Scientist: The target is a LytTR family transcriptional regulator from Lacihabitans, with this sequence: MNLKYIFVGCQKNVRSTDVVYVQAKANYSIVKMKDGREFLVATTLKRMEEKLEGCGFIRPHKSFLINTEYILKYESGVLSLTNGLSCGCSRRKRQEIDLMFGSSKRLYIKKTLV

The starting minibinder is: DEALLAELAGLADTAEVSRDPRTGKLRRRYRVPRRNAARARGILEELVRRGRYNALIEREDEQAAPLIVQEP

Here is the predicted structure of the unmutated complex.
Amino acid sequence: MNLKYIFVGCQKNVRSTDVVYVQAKANYSIVKMKDGREFLVATTLKRMEEKLEGCGFIRPHKSFLINTEYILKYESGVLSLTNGLSCGCSRRKRQEIDLMFGSSKRLYIKKTLV
Amino acid sequence: DEALLAELAGLADTAEVSRDPRTGKLRRRYRVPRRNAARARGILEELVRRGRYNALIEREDEQAAPLIVQEP
């Protein structure tokens, strides 16, 4: 898992480790920071996913790119984040995410795994 | 865009315009009361959707949200 600095507009580069999630809107993305700031960036979630490759992000849903460092638990196909967001997995991603985190009944806290 | 920026300024208690000395890009900072926050966010999202701006929404306080709009 690598630390990257990504440009989010408004004269800011942010550390990938401070990003909780990125949410897709039509043709732009919302970058949610751990400190509560939101950057509305005129780029796609696909482009953001490319920028954050290798930084510990997963895409459980077409509309969300999630930093695994902020996952509090995974249960019944729902990821719960430390900031209070709940994000379901799409049908296509459910099996992949289940394999990544094991049983859907287990409480997960961030692990140092590769 | 000028019409949306004018409406946004009308929703705000304060509006500041500055220019980044390094890049020359215009930066607009608004402080928007809570009663206008939903409309102001809608305007910000439309400006960003059009591809001409990026925006930053700082953490809201009880009364207002500071918003920044800047050329990409």
């Amino acid at each position: 898992m690598n630390l990257k600095y990504i440009f989010v507009g408004c004269q800011k580069n942010v550390r990938s480790t401070d990003v909780v999630y990125v949410q897709a809107k039509a043709n732009y993305s919302i970058v949610k920071m751990k400190d509560g700031r939101e950057f509305l960036v005129a780029t796609t979630l696909k482009r953001m996913e490319e920028k954050l490759e290798g930084c510990g992000f997963i895409r459980p849903h077409k509309s969300f790119l999630i930093n695994t460092e902020y996952i509090l638990k995974y249960e019944s196909g729902v990821l719960s984040l430390t900031n209070g967001l709940s994000c379901g997995c799409s049908r296509r991603k459910r099996q992949e995410i289940d394999l990544m985190f094991g049983s859907s009944k287990r409480l997960y806290i961030k692990k140092t795994l590769v | 865009d000028e019409a949306l920026l004018a409406e946004l300024a009308g929703l705000a208690d304060t509006a500041e315009v500055s220019r980044d000395p390094r890049t020359g890009k215009l930066r607009r900072r608004y402080r928007v009361p809570r009663r206008n926050a939903a409309r102001a966010r809608g305007i910000l999202e439309e400006l960003v959707r059009r591809g001409r701006y990026n925006a930053l929404i700082e953490r809201e306080d009880e009364q207002a949200a500071p918003l920044i709009v800047q050329e990409p």

Colleague: All structures and binding effects here are predicted by computation, not measured in a laboratory.

Scientist: The first trial changes binder Glu45 to Gln and Leu56 to Tyr. Glu45 hydrogen-bonds to target Tyr28, and Leu56 rests against target Cys10, Arg37 and Phe39. What happens?

Colleague: Predicted binding is sharply reduced, and the binder has no reliable placement. Losing a charge or crowding the target with a ring could each be responsible.

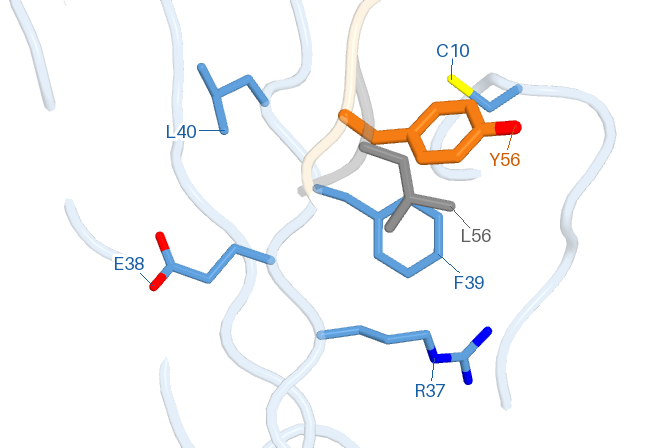
Leu56 to Tyr, overlaid on the earlier pose near target Cys10, Arg37 and Phe39, with the old side chain gray, the new orange and the target blue. Here and below, any dashes link polar atoms that lie close in one sampled model; a bond that most other predictions lack is treated as absent in the text.

Scientist: What about binder Arg27 to Tyr? The arginine only grazes target Cys10 and Gln11.

Colleague: That is predicted to be neutral. The ring lies against target Gln11, and binder Arg59 picks up target Gly36, but the added contact doesn't displace the starting design as the incumbent.

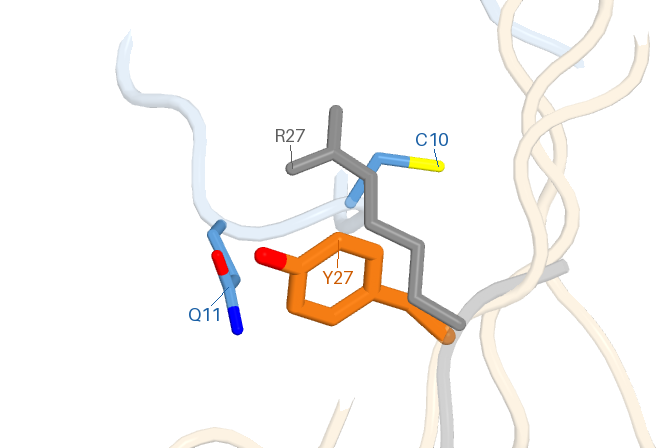
Arg27 to Tyr beside target Cys10 and Gln11.

Scientist: And Arg27 to Leu with Ile57 to Val? Binder Ile57 touches target Leu40 and shares a backbone hydrogen bond with target Glu38.

Colleague: Predicted binding is essentially unchanged. Leu27 meets target Cys10 and Gln11, while the shorter Val57 loses the Leu40 contact but keeps the backbone bond.

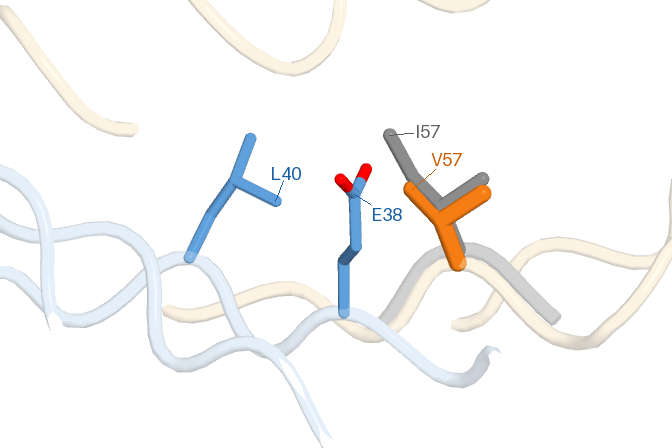
Ile57 to Val near target Glu38 and Leu40.

Scientist: Next comes Arg27 to Val with Ala55 to Gly. Binder Ala55 pairs with target Leu40, backbone to backbone.

Colleague: The calculation has no real preference. Val27 just brushes target Gln11, and Gly55 keeps the pairing, which needs no side chain. Binder Gln70 gains a hydrogen bond to the target's Cys10 backbone, and binder Val48 loses target Ala42.

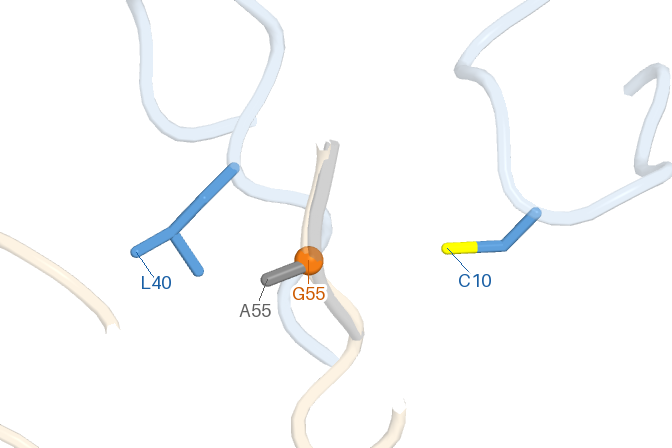
Ala55 to Gly near target Cys10 and Leu40.

Scientist: Suppose the only mutation is Glu45 to Asn, at the helix position bonded to target Tyr28?

Colleague: It is expected to hurt badly, with the binding mode left uncertain. Asparagine is shorter and uncharged, so it may be a poorer partner for the tyrosine's hydroxyl.

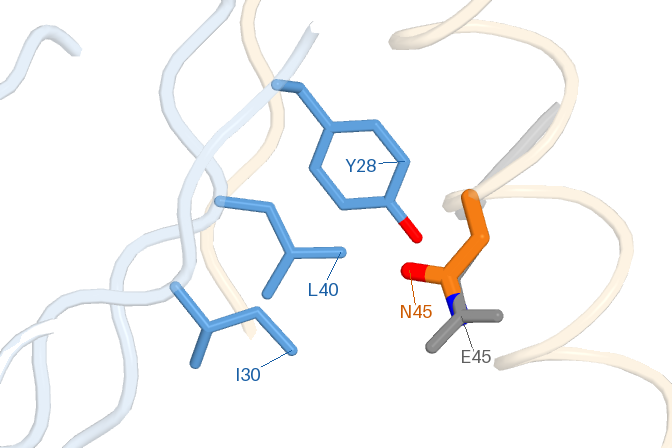
Glu45 to Asn, overlaid on the earlier pose near target Tyr28, Ile30 and Leu40.

Scientist: How about binder Arg28 to His and Gln63 to Glu? Neither has a lasting contact with the target.

Colleague: Together they are predicted to be neutral. Neither replacement engages the target, though binder Val48 again loses target Ala42.

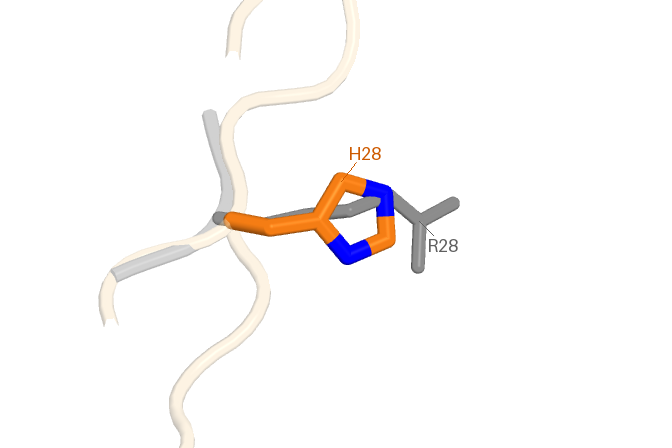
Arg28 to His, with no target residue close enough to draw.

Scientist: Take Leu56 to Trp with Ile68 to Ser. Both binder residues touch target Cys10, and Leu56 also meets target Arg37 and Phe39.

Colleague: The pair is strongly disfavored, and no dependable complex emerges. Tryptophan may be too bulky, and serine gives up hydrophobic surface, but their effects can't be separated.

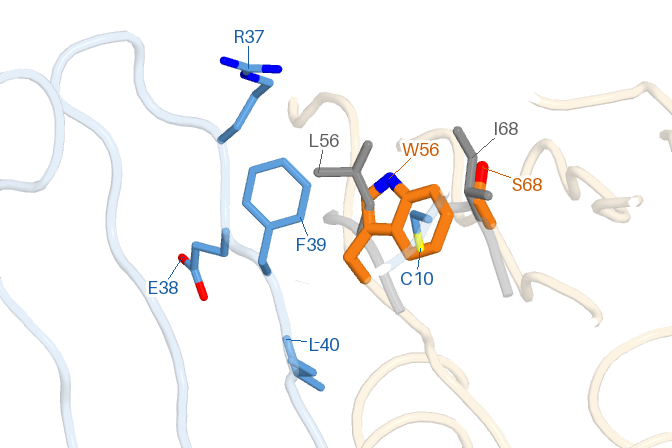
Leu56 to Trp and Ile68 to Ser, overlaid on the earlier pose near target Cys10, Arg37 and Phe39.

Scientist: Glu45 to Asp keeps the charge facing target Tyr28. How does it fare?

Colleague: It is predicted to be highly deleterious, again without a settled pose. Charge alone seems insufficient. Aspartate and asparagine are both one carbon shorter than glutamate, which suggests that reach matters.

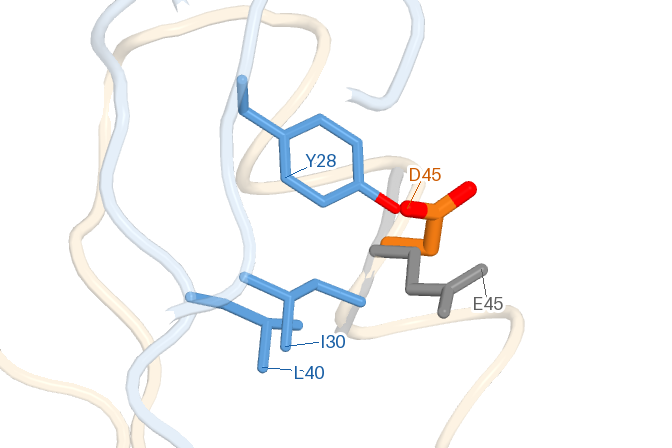
Glu45 to Asp, overlaid on the earlier pose near target Tyr28, Ile30 and Leu40.

Scientist: Now Asp20 to Tyr with Ala55 to Tyr? Binder Asp20 hydrogen-bonds to target Gln11, and Ala55 pairs with the target's Leu40 backbone.

Colleague: Predicted binding falls steeply, and the docking becomes unreliable. A ring could obstruct the strand pairing, or replacing the aspartate could disturb the contact with Gln11.

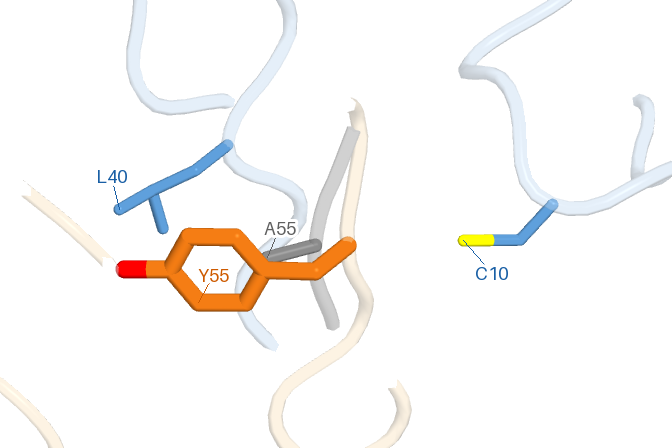
Ala55 to Tyr near target Cys10 and Leu40.

Scientist: What does Ile57 to Val do alone, given its contacts with target Glu38 and Leu40?

Colleague: Predicted binding stays about the same. The Leu40 contact goes and the backbone bond to Glu38 remains. Valine also suits a strand, so the extra methyl group appears dispensable.

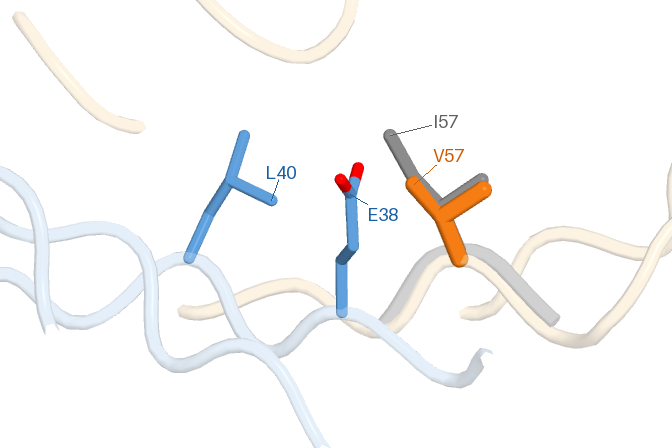
Ile57 to Val near target Glu38 and Leu40.

Scientist: Then there is Pro21 to Glu, in a binder loop, with Arg28 to His. Neither position holds a steady target contact.

Colleague: This is predicted to be beneficial, and both mutations enter the incumbent. Neither new residue engages the target, and binder Val48 loses target Ala42, so contacts don't explain the gain. His28 appeared in a neutral pair earlier, which hints at Glu21 without isolating it.

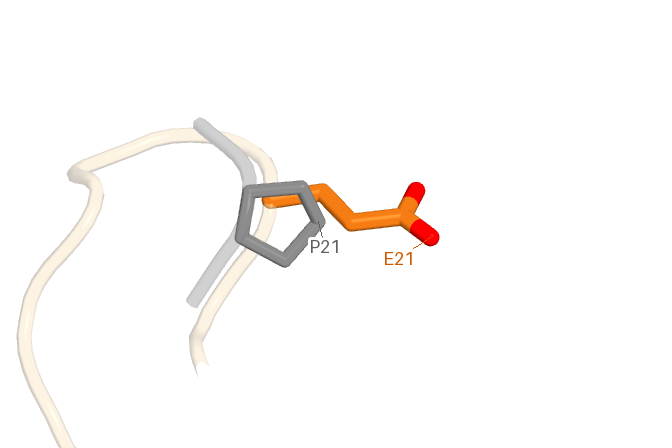
Pro21 to Glu, with no target residue close enough to draw.

Scientist: On that incumbent, what about binder Glu58 to Val? The glutamate only skims target Gly36 and Arg37.

Colleague: The calculation disfavors it heavily and can't place the binder with any certainty. Such light contacts hardly explain that. The acid may complement target Arg37 at a distance, or support the binder's own fold.

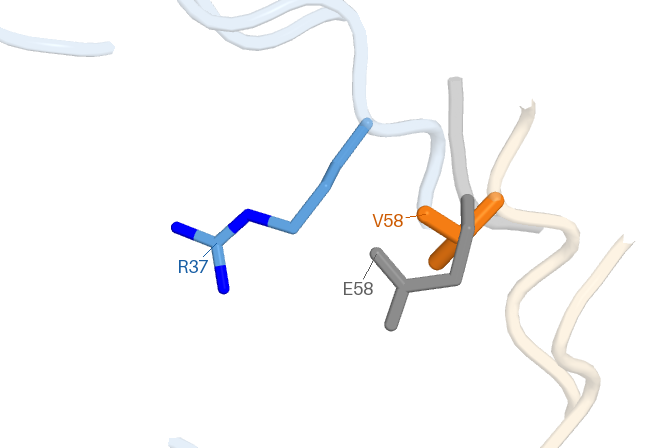
Glu58 to Val, overlaid on the earlier pose near target Arg37.

Scientist: And Pro66 to Glu, in the binder's fourth strand, with no regular target contact?

Colleague: Predicted binding is improved, so Glu66 joins the incumbent. It doesn't engage the target itself. However, binder Arg27 gains a hydrogen bond to the target's Cys10 backbone, and binder Asn54 and Ile57 settle against target Val41 and Glu38, respectively. Removing proline restores a backbone NH, perhaps letting the sheet sit better.

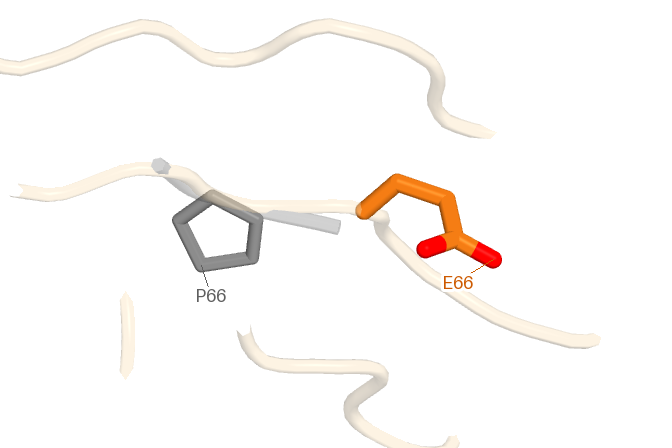
Pro66 to Glu, with the old binder overlaid on the new pose and no target residue close enough to draw.

Scientist: What of Thr23 to Ser with Gln70 to Met? Binder Thr23 lightly touches target Gln11, and Gln70 now lies against target Cys10.

Colleague: The pair is expected to help and is carried forward. Ser23 sits against target Gln11, and Met70 covers both Cys10 and Gln11. Binder Asp20 and Arg27 lose their hydrogen bonds to this loop, and Leu56 loses target Cys10. Closer packing may outweigh those losses, with flexible, nonpolar methionine suiting the cysteine, but neither mutation can claim the credit alone.

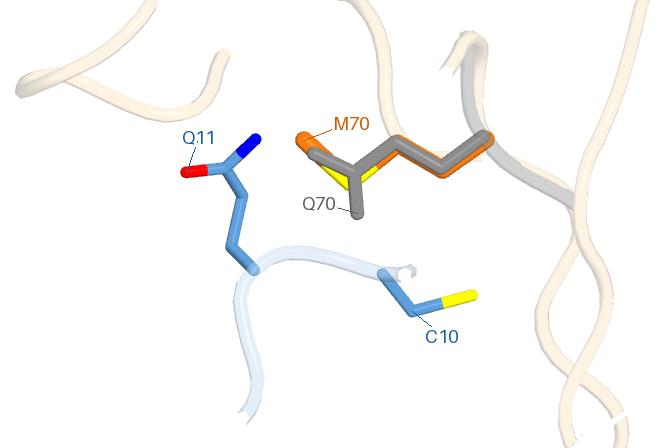
Gln70 to Met beside target Cys10 and Gln11.

Scientist: Consider Asn54 to Tyr with Leu56 to Tyr. Binder Asn54 touches target Gly9 and Val41 and hydrogen-bonds to the target's Ala42 backbone. Leu56 meets target Arg37 and Phe39.

Colleague: Predicted binding is greatly reduced, leaving no trustworthy pose. Tyrosine probably can't reproduce the asparagine's bond. Every trial with an aromatic at 56 also fares badly, suggesting limited room, though each includes a second mutation.

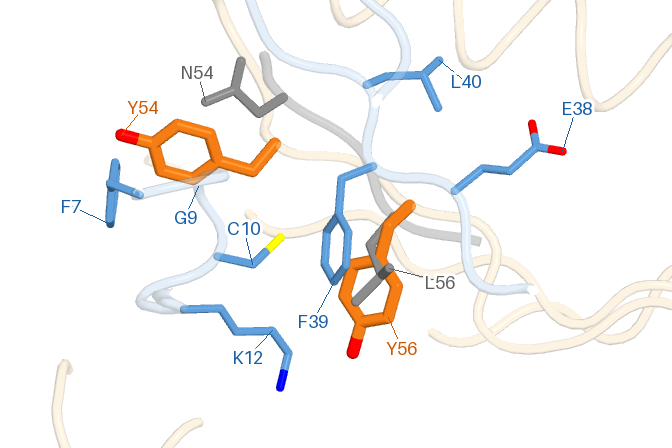
Asn54 to Tyr and Leu56 to Tyr near target Gly9, Cys10, Phe39 and Leu40.

Scientist: And Ile57 to Arg with Glu58 to Phe? Binder Ile57 touches target Glu38 and bonds to its backbone, while Glu58 grazes target Arg37.

Colleague: They are predicted to be severely deleterious, and the binder's position is unresolved. Arginine may unsettle the pairing strand, but losing Glu58 could suffice, as the valine trial suggests.

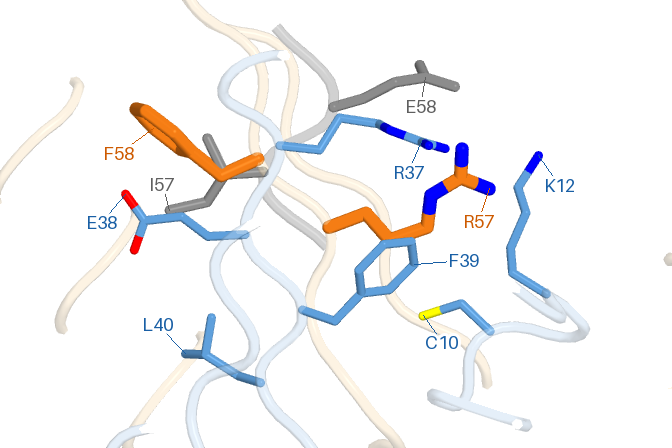
Ile57 to Arg and Glu58 to Phe, overlaid on the earlier pose near target Arg37, Glu38 and Leu40.

Scientist: Which design comes out best overall?

Colleague: The one carrying Pro21 to Glu, Thr23 to Ser, Arg28 to His, Pro66 to Glu and Gln70 to Met. Its predicted binding is much better than the start's, with a confidently modelled interface. Its sequence is: DEALLAELAGLADTAEVSRDERSGKLRHRYRVPRRNAARARGILEELVRRGRYNALIEREDEQAAELIVMEP

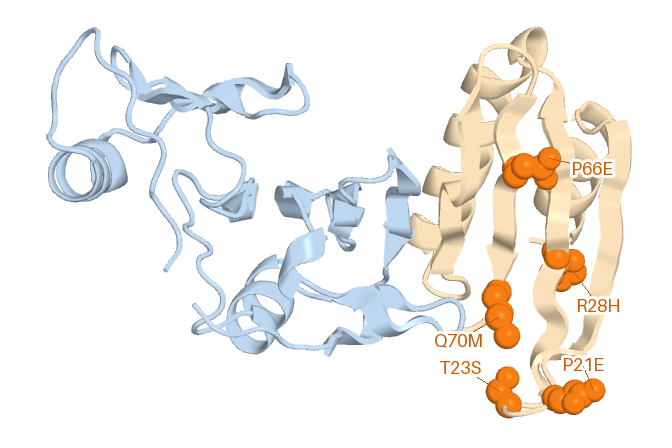
The final complex, with the target pale blue, the binder pale orange and the side chains that differ from the start as orange spheres.

Scientist: So what does this target want from a binder?

Colleague: The predictions favor a strand that pairs with target Glu38 and Leu40 through the backbones of binder positions 55 and 57. That strand does best with Asn54 bonding to target Ala42, a small residue at 55, leucine at 56, isoleucine or valine at 57, and glutamate at 58.

On the binder's helix, Arg41 forms a salt bridge with target Glu38, Val48 and Arg49 flank target Tyr28, and Arg49 hydrogen-bonds to target Asn27, though none of the three is varied. Position 45 appears to need glutamate's length, and in the final model it lies against target Tyr28 and Leu40 without the original hydrogen bond.

Around target Cys10 and Gln11, the favored design uses binder Asp20, Ser23 and Met70, while position 27 is permissive. Replacing the two noncontacting prolines also accompanies predicted gains. The calculations argue against shortening Glu45, replacing Glu58 with a hydrophobic residue and, less certainly, putting aromatic rings at binder positions 54 to 56.